Designing an antibody against a DUF2508 protein

An arginine juts from a helix of the target, a DUF2508 domain-containing protein from Eubacteriales, amid acidic side chains and hydrophobic patches. The binder is an antibody Fv. All structures and effects on binding here are a model's predictions, and none has been measured.

Target sequence: MLKKLLNRPTGYETRAISFRREYAELTDRLETIRTNFDNVSDESVIDALIYEENAVLCRLSALYRKARESGIRLEFPDEFSIK

Starting design: VH: QVQLQESGPGLVKPSETLSLTCTVSGGSIRAGHAAWGWIRQPPGKGLEWIGSIYASGSTYYNPSLKSRVTISVDTSKNQFSLKMNSMTAADTAVYYCARGQPFVGMIDPDGQLLYFDYWGQGTLVTVSS VL: QSALTQPPSVSGAPGQRVAISCTGSSANIGGGNAVHWYQQLPRTAPKLLIYGSSRRFSGVPDRFSGSQSGTSASLVITGLQPEDEADYFCQSYDSSLSAEVFGTGTKVTVL

Co-folded model of the target and the binder:
Amino acid sequence: MLKKLLNRPTGYETRAISFRREYAELTDRLETIRTNFDNVSDESVIDALIYEENAVLCRLSALYRKARESGIRLEFPDEFSIK
Amino acid sequence: QVQLQESGPGLVKPSETLSLTCTVSGGSIRAGHAAWGWIRQPPGKGLEWIGSIYASGSTYYNPSLKSRVTISVDTSKNQFSLKMNSMTAADTAVYYCARGQPFVGMIDPDGQLLYFDYWGQGTLVTVSS
Amino acid sequence: QSALTQPPSVSGAPGQRVAISCTGSSANIGGGNAVHWYQQLPRTAPKLLIYGSSRRFSGVPDRFSGSQSGTSASLVITGLQPEDEADYFCQSYDSSLSAEVFGTGTKVTVL
């Protein structure tokens, strides 16, 4: 019982896992948007991709700020931070 | 697929101005939030970022070179250019143009971490007396 | 005096693992900036391998991997191949220099 309580993730560890998951999701989305730029010529679709890219960049900026304030590094491999 | 090609003279006399142009094909300079960059490499040495320009005309320069560098963009020709004044032998290098993609994670709110996903083949510029 | 320092060279036999360090400071990697990695084959332009410290660029084999810890980053090549013989550069943004900065470069030799 006590050993299980002592092994529970801290508030820091929970935030780090959550931040790193969001970082991976946003970075995956950014890569997809940028690949789509290279494959699209329709002006309306290009305009939509520009707005999507900016939204993702803004969310990444906010995530970095929150992680820095919490002392969390987002660029770690997932070998010890998975869920 | 986006391709970049440098053009300009390969030989520049000391104290003269280097002028290079990068022509972008297979994509538009206006597409996305790319920063179009110039990077140089002295023979046998490392890479030095010179500066970058956005389609908007906004420019960012390496402060160590800023006093003698001008980068410009012509979106109608799908080109961007480098001018570097007062060339010396220390400026002999291969000059690359590259597409920089903004990457978030910056400490400095006035700067932008880029990754350079496509590069030109480079052009050797020799400064000789 | 370089913002990002790398070992001048590393070597390995085919099939082995090599690691390349990139050591920065609080003004760059230590401040939370990601690290990007480039491969430069002889007499060619650099080619993006890894961006965002750990993400492989399109077409890059999965034997290339990247990581970051503290003020340092690492590029690892497993299953080393003869075609991996090249120069490798890390890159980040340095707030004290207000510049994109590249590492000093590492020559990988395949024995």

Binder residues are marked HC (heavy chain) or LC (light chain), and unmarked residues belong to the target. Numbering is sequential along each chain and follows no antibody scheme.

At the start, that arginine, R34, hydrogen-bonds to HC Q101, HC Y115 and the backbone of HC P102, all in CDR-H3. In the same loop, HC R99 forms a salt bridge with D38, and HC F103 and HC V104 cover hydrophobic surface. CDR-H1 lies against F37, I50, E53 and N54, while the light chain meets T27, D28, E31 and E75. Each round alters the best design so far and is compared with it.

1. Q: Are HC Q101E, HC P102D, HC Y118R and LC Y51G together positive, negative or null for predicted affinity? A: Strongly negative, most likely, so they are dropped. HC Q101 and HC P102 normally hold R34, LC Y51 hydrogen-bonds to E31, and HC Y118 grazes D38. The variant cannot be placed reliably, so its contacts are unknown. Acids might seem to suit R34, but the surrounding surface is acidic and may repel them.

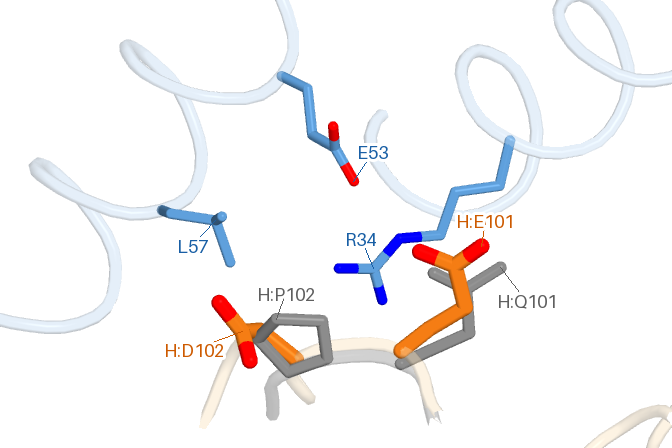
HC P102D and HC Q101E, laid onto the earlier pose, near R34, E53 and L57, with old side chains gray, new ones orange and target residues blue. Each close-up shows one of several predicted models, with close polar atoms joined by dashes; some don't hold up in repeat predictions, and the text doesn't count them.

2. Q: True or false: HC Q101E with HC F103Y weakens predicted binding. A: True, and by a lot, so neither is kept. The first replacement charges an amide that bonds to R34, and the second adds a hydroxyl to the ring resting on Y23. Again no trustworthy pose emerges, and either change could be responsible.

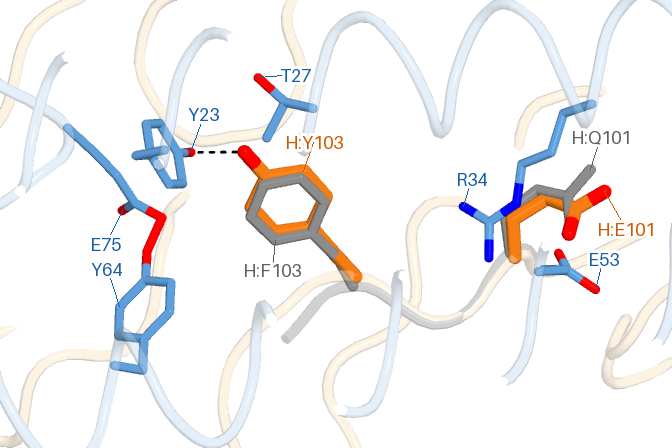
HC F103Y and HC Q101E near Y23, T27, R34 and E53.

3. Q: What is the net effect of HC P102D with HC F103Y? A: A predicted loss, and the starting design stays. The pose is too uncertain to show whether the contacts with R34 and Y23 survive. Removing proline may loosen the loop that presents a backbone oxygen to R34, though the tyrosine could also be at fault.

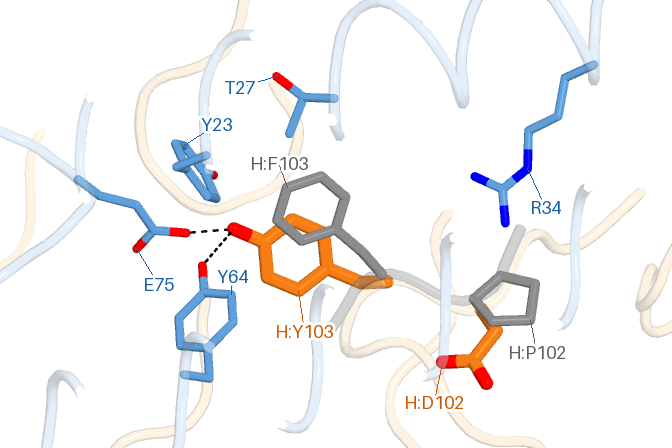
HC F103Y and HC P102D near Y23, T27 and R34.

4. Q: How do HC H33L and HC Q101E rate for predicted affinity? A: Strongly negative, and both are discarded. HC H33 lies against I50, E53 and N54 and hydrogen-bonds to E53, which a leucine side chain cannot do. No dependable pose is found. Every variant with HC Q101E has fared very badly, which casts suspicion on it, although it never appears alone.

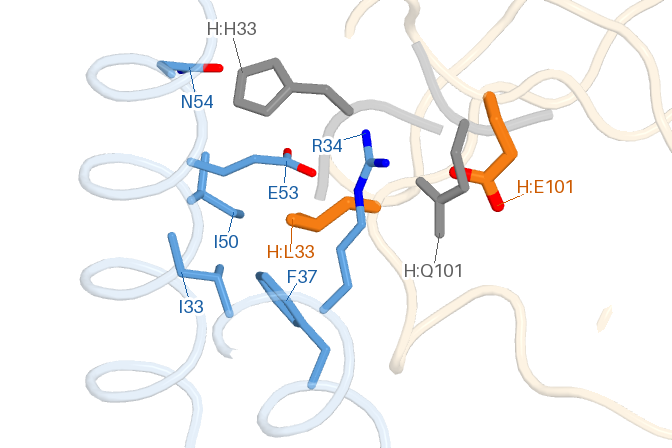
HC H33L and HC Q101E near R34, I50, E53 and N54.

5. Q: True or false: LC Y51P with LC R55K makes a weaker binder in the model. A: True, so the pair is set aside. Lysine keeps the arginine's salt bridges to D28 and E31 but loses its contact with T27. Proline gives up the tyrosine's packing and hydrogen bond with E31. Preserving charge is apparently not enough on this patch.

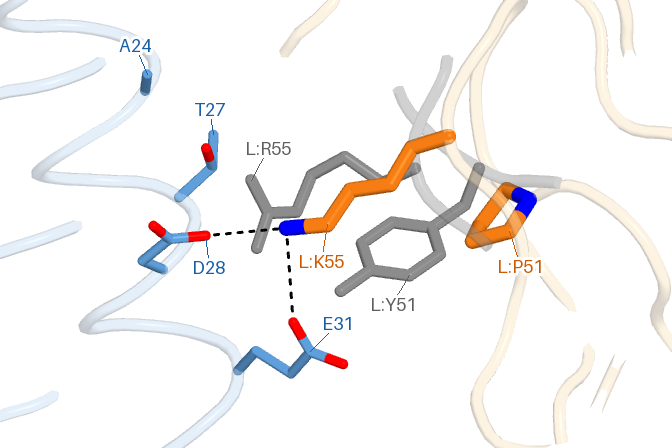
LC R55K and LC Y51P near T27, D28 and E31.

6. Q: What is the net effect of HC V104I with HC M106I? A: Essentially none is predicted, and the starting design remains. The pose shifts, and HC I104 touches S61 and Y64 where valine touched L57, L60 and S61. HC I106 loses methionine's faint contact with R68. HC F103 gains T27 while HC Q101 loses its bond to R34, so the changes may cancel.

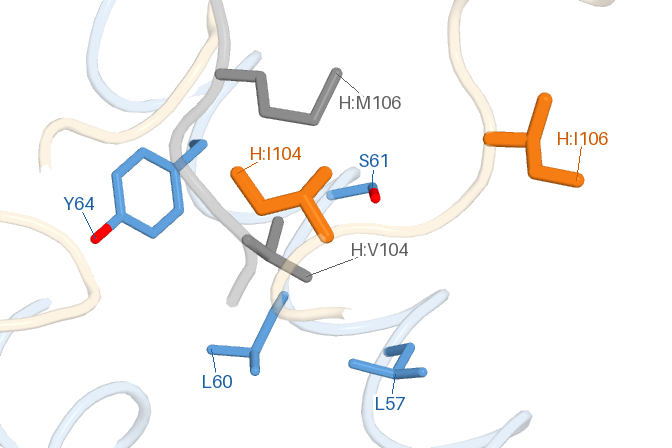
HC V104I and HC M106I near L57, L60, S61 and Y64.

7. Q: Rate HC A31K with LC S54N as positive, negative or null for predicted affinity. A: Strongly positive, and both are carried forward. Alanine touched F37, whereas lysine lays its carbon chain along I46 and I50 and forms a salt bridge with D47. LC N54 reaches F76, where serine had no lasting contact. The pose shifts, pairing LC R17 with D78 but bringing HC D117 close to the like-charged D38. Anchors at both edges of the site plausibly explain the gain.

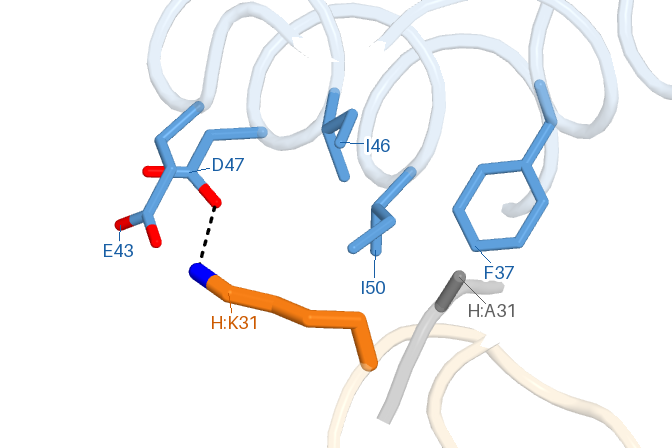
HC A31K near F37, E43, I46, D47 and I50.

8. Q: True or false: LC Y51W with LC R55H weakens predicted binding. A: False, it strengthens it, and this becomes the best design so far. In the shifted pose the tyrosine only skims E31, but tryptophan spreads over T27, L30 and E31 and hydrogen-bonds to E31. Histidine exchanges arginine's salt bridges for hydrogen bonds to D28 and E31. The backbone of LC S58 also finds E31. Rings that both cover surface and donate hydrogen bonds seem to suit this helix.

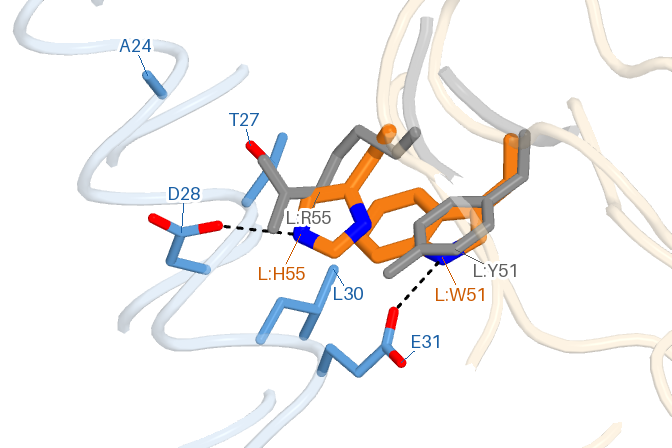
LC R55H and LC Y51W near T27, D28, L30 and E31.

9. Q: What is the net effect of HC K31G with LC W51Y? A: A large predicted loss, so both are rejected. Lysine, by now paired with E43 as well as D47, gives way to a glycine that merely brushes F37. Tyrosine still bonds to E31 but leaves T27 and L30. Two separate patches suffer, and their shares of the loss are unknown.

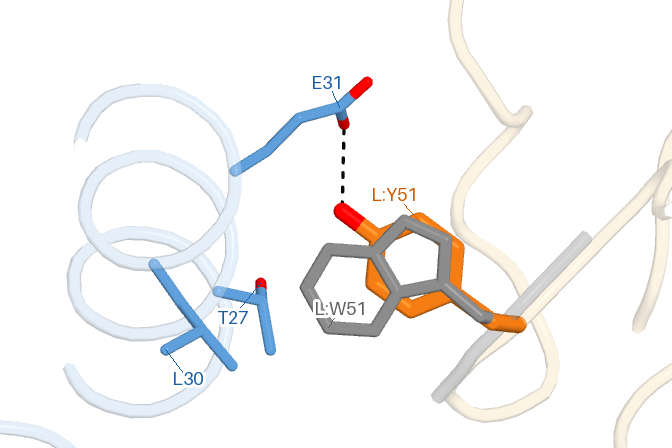
LC W51Y near T27, L30 and E31.

10. Q: How do HC G32M and HC V104W rate for predicted affinity? A: Strongly negative, and neither is kept. Methionine leans on F37, which glycine hardly reached, but neighbouring HC H33 loses I50. Tryptophan retains valine's contact with Y64 and loses L60. The extra bulk may keep both loops from settling against the target.

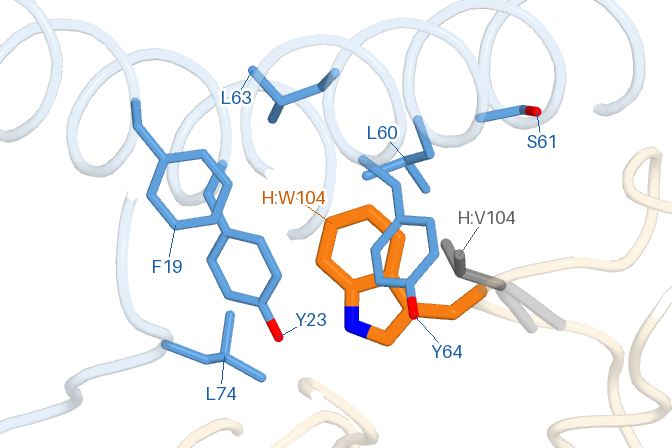
HC V104W near Y23, L60, S61 and Y64.

11. Q: True or false: HC F103Y, LC W51Y, LC N54S and LC H55R together weaken predicted binding. A: True, markedly, and all are dropped. HC F103 nestles among Y23, T27, L30 and L60, while tyrosine offers only a hydrogen bond to Y23. The pose shifts, and LC Y51 scarcely meets E31. LC S54 still touches F76 and LC R55 regains its salt bridges, so lost packing by the large rings is the likelier cause.

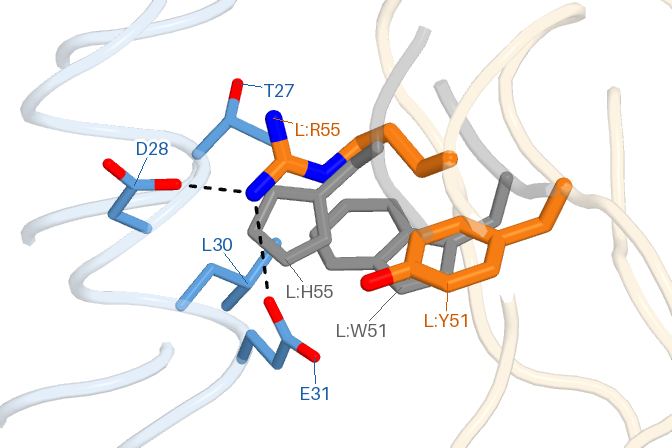
LC H55R and LC W51Y near T27, D28, L30 and E31.

12. Q: What is the net effect of HC H33Y, HC F103W, LC G32K and LC S58H? A: A large predicted loss, so the round 8 design stays. Larger side chains replace the histidine at E53, the phenylalanine at Y23, a glycine near Y64 and L74, and a serine beside E31. Crowding is possible, but with no reliable pose the contacts cannot explain the result.

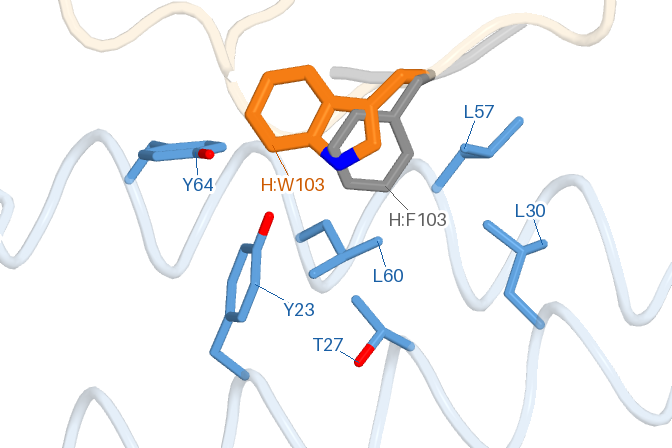
HC F103W, laid onto the earlier pose, near Y23, T27, L30 and L60.

13. Q: Are HC M106P, HC I107F, HC G111E and LC F57H positive, negative or null for predicted affinity? A: Positive, and all are carried forward. HC M106 and HC I107 only grazed R68. Now proline sits against Y64 and L74, perhaps stiffening the loop, and phenylalanine rests against R68. LC H57 turns a slight touch on E31 into a hydrogen bond. HC E111, like the glycine before it, makes no lasting contact and may be a passenger.

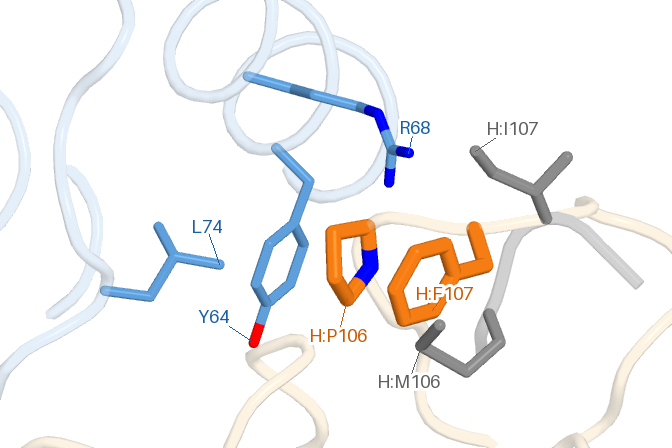
HC M106P and HC I107F near Y64, R68 and L74, with the old binder laid onto the new pose.

14. Q: True or false: HC Q101Y with HC P106D makes a weaker binder in the model. A: True, so neither is adopted. Tyrosine lies against R34 as glutamine did, but aspartate abandons Y64 and L74, and HC F103 loses T27 and L30. A small charged group probably suits that hydrophobic spot poorly, though the tyrosine may contribute to the loss.

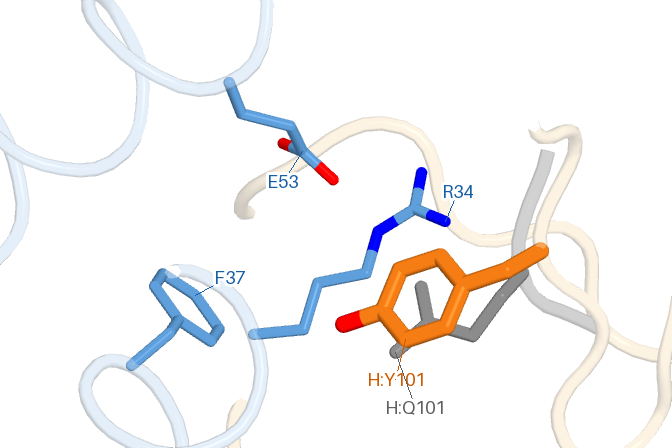
HC Q101Y near R34, F37 and E53.

15. Q: What is the net effect of HC H33V with LC R56Y? A: A large predicted loss, and both are discarded. Valine still touches E53 but lacks histidine's hydrogen bond and its contacts with I50 and N54. LC position 56 only brushes E31 with either residue. The pose shifts, and HC F103 leaves Y23 and L60, suggesting that the histidine helps position the whole heavy chain.

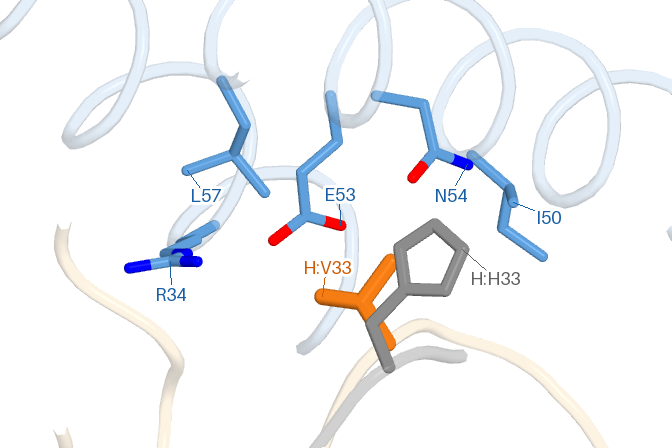
HC H33V near I50, E53 and N54.

16. Q: How do HC P106W and LC S58K rate for predicted affinity? A: Null, most likely, so the round 13 design stays. Tryptophan keeps Y64 and L74 and adds F19, A67 and R68. LC position 58 holds E31 through its backbone with either side chain, while LC H57 loses its bond to E31. The contacts do not clearly explain why the broader packing brings no gain.

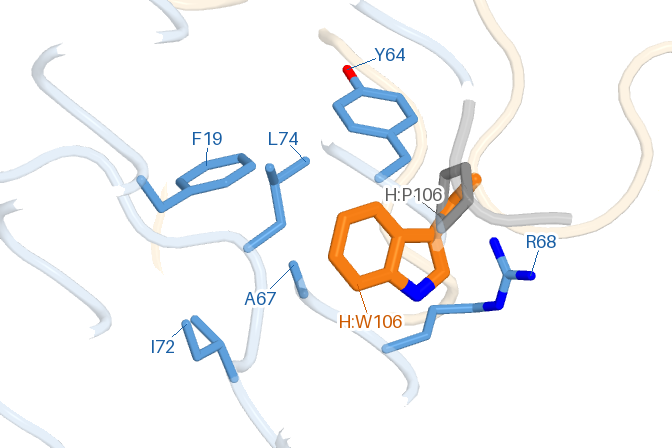
HC P106W near F19, Y64, A67, R68 and L74.

17. Q: True or false: HC V104P with LC H55R weakens predicted binding. A: False, it hardly moves, and the pair is not adopted. Proline touches L60 and S61 where valine touched L57, L60 and Y64. Arginine restores salt bridges to D28 and E31, but LC W51 loses its hydrogen bond to E31. These exchanges appear to balance.

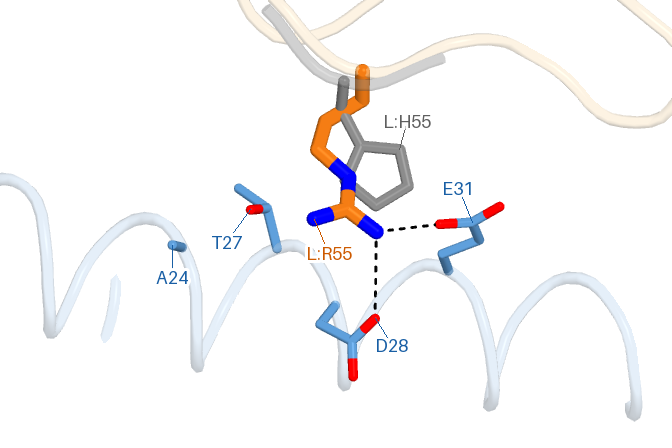
LC H55R near T27, D28 and E31.

The best design overall comes from round 13 and is predicted to bind far better than the start, with a confidently modelled interface. It carries HC A31K, HC M106P, HC I107F, HC G111E, LC Y51W, LC S54N, LC R55H and LC F57H.

Final design: VH: QVQLQESGPGLVKPSETLSLTCTVSGGSIRKGHAAWGWIRQPPGKGLEWIGSIYASGSTYYNPSLKSRVTISVDTSKNQFSLKMNSMTAADTAVYYCARGQPFVGPFDPDEQLLYFDYWGQGTLVTVSS VL: QSALTQPPSVSGAPGQRVAISCTGSSANIGGGNAVHWYQQLPRTAPKLLIWGSNHRHSGVPDRFSGSQSGTSASLVITGLQPEDEADYFCQSYDSSLSAEVFGTGTKVTVL

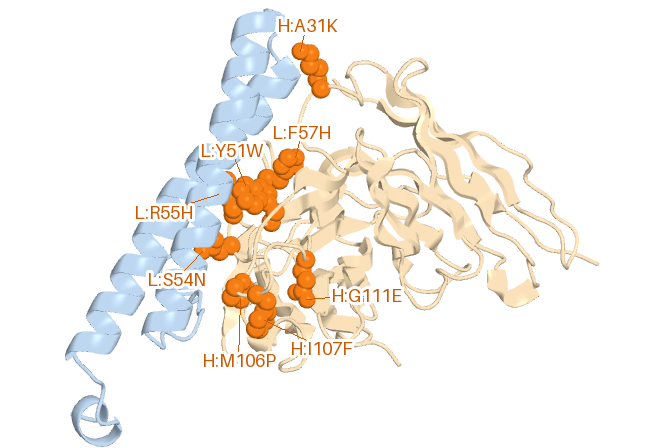
The whole final complex, with the target pale blue, the binder pale orange and side chains that differ from the start as orange spheres.

What does this target want? Since replacements always came in groups, each preference is an inference. Along the acidic edge, the predictions favor lysine at HC 31 for E43 and D47, and histidine at HC 33 for E53. Around R34 they favor keeping HC Q101, HC P102 and HC Y115, with HC R99 paired to D38. The hydrophobic surface suits phenylalanine at HC 103, a modest nonpolar residue at HC 104, proline or tryptophan at HC 106, and phenylalanine at HC 107 against R68.

On the light chain, the predictions favor tryptophan at LC 51 across T27, L30 and E31. They also favor hydrogen-bond donors facing D28 and E31, namely histidine or arginine at LC 55 and histidine at LC 57, with LC N54 resting against F76. They weigh against acids at HC 101, HC 102 and HC 106, added bulk at HC 32 and HC 103, tryptophan at HC 104, replacing HC H33, and shrinking HC K31 or LC W51.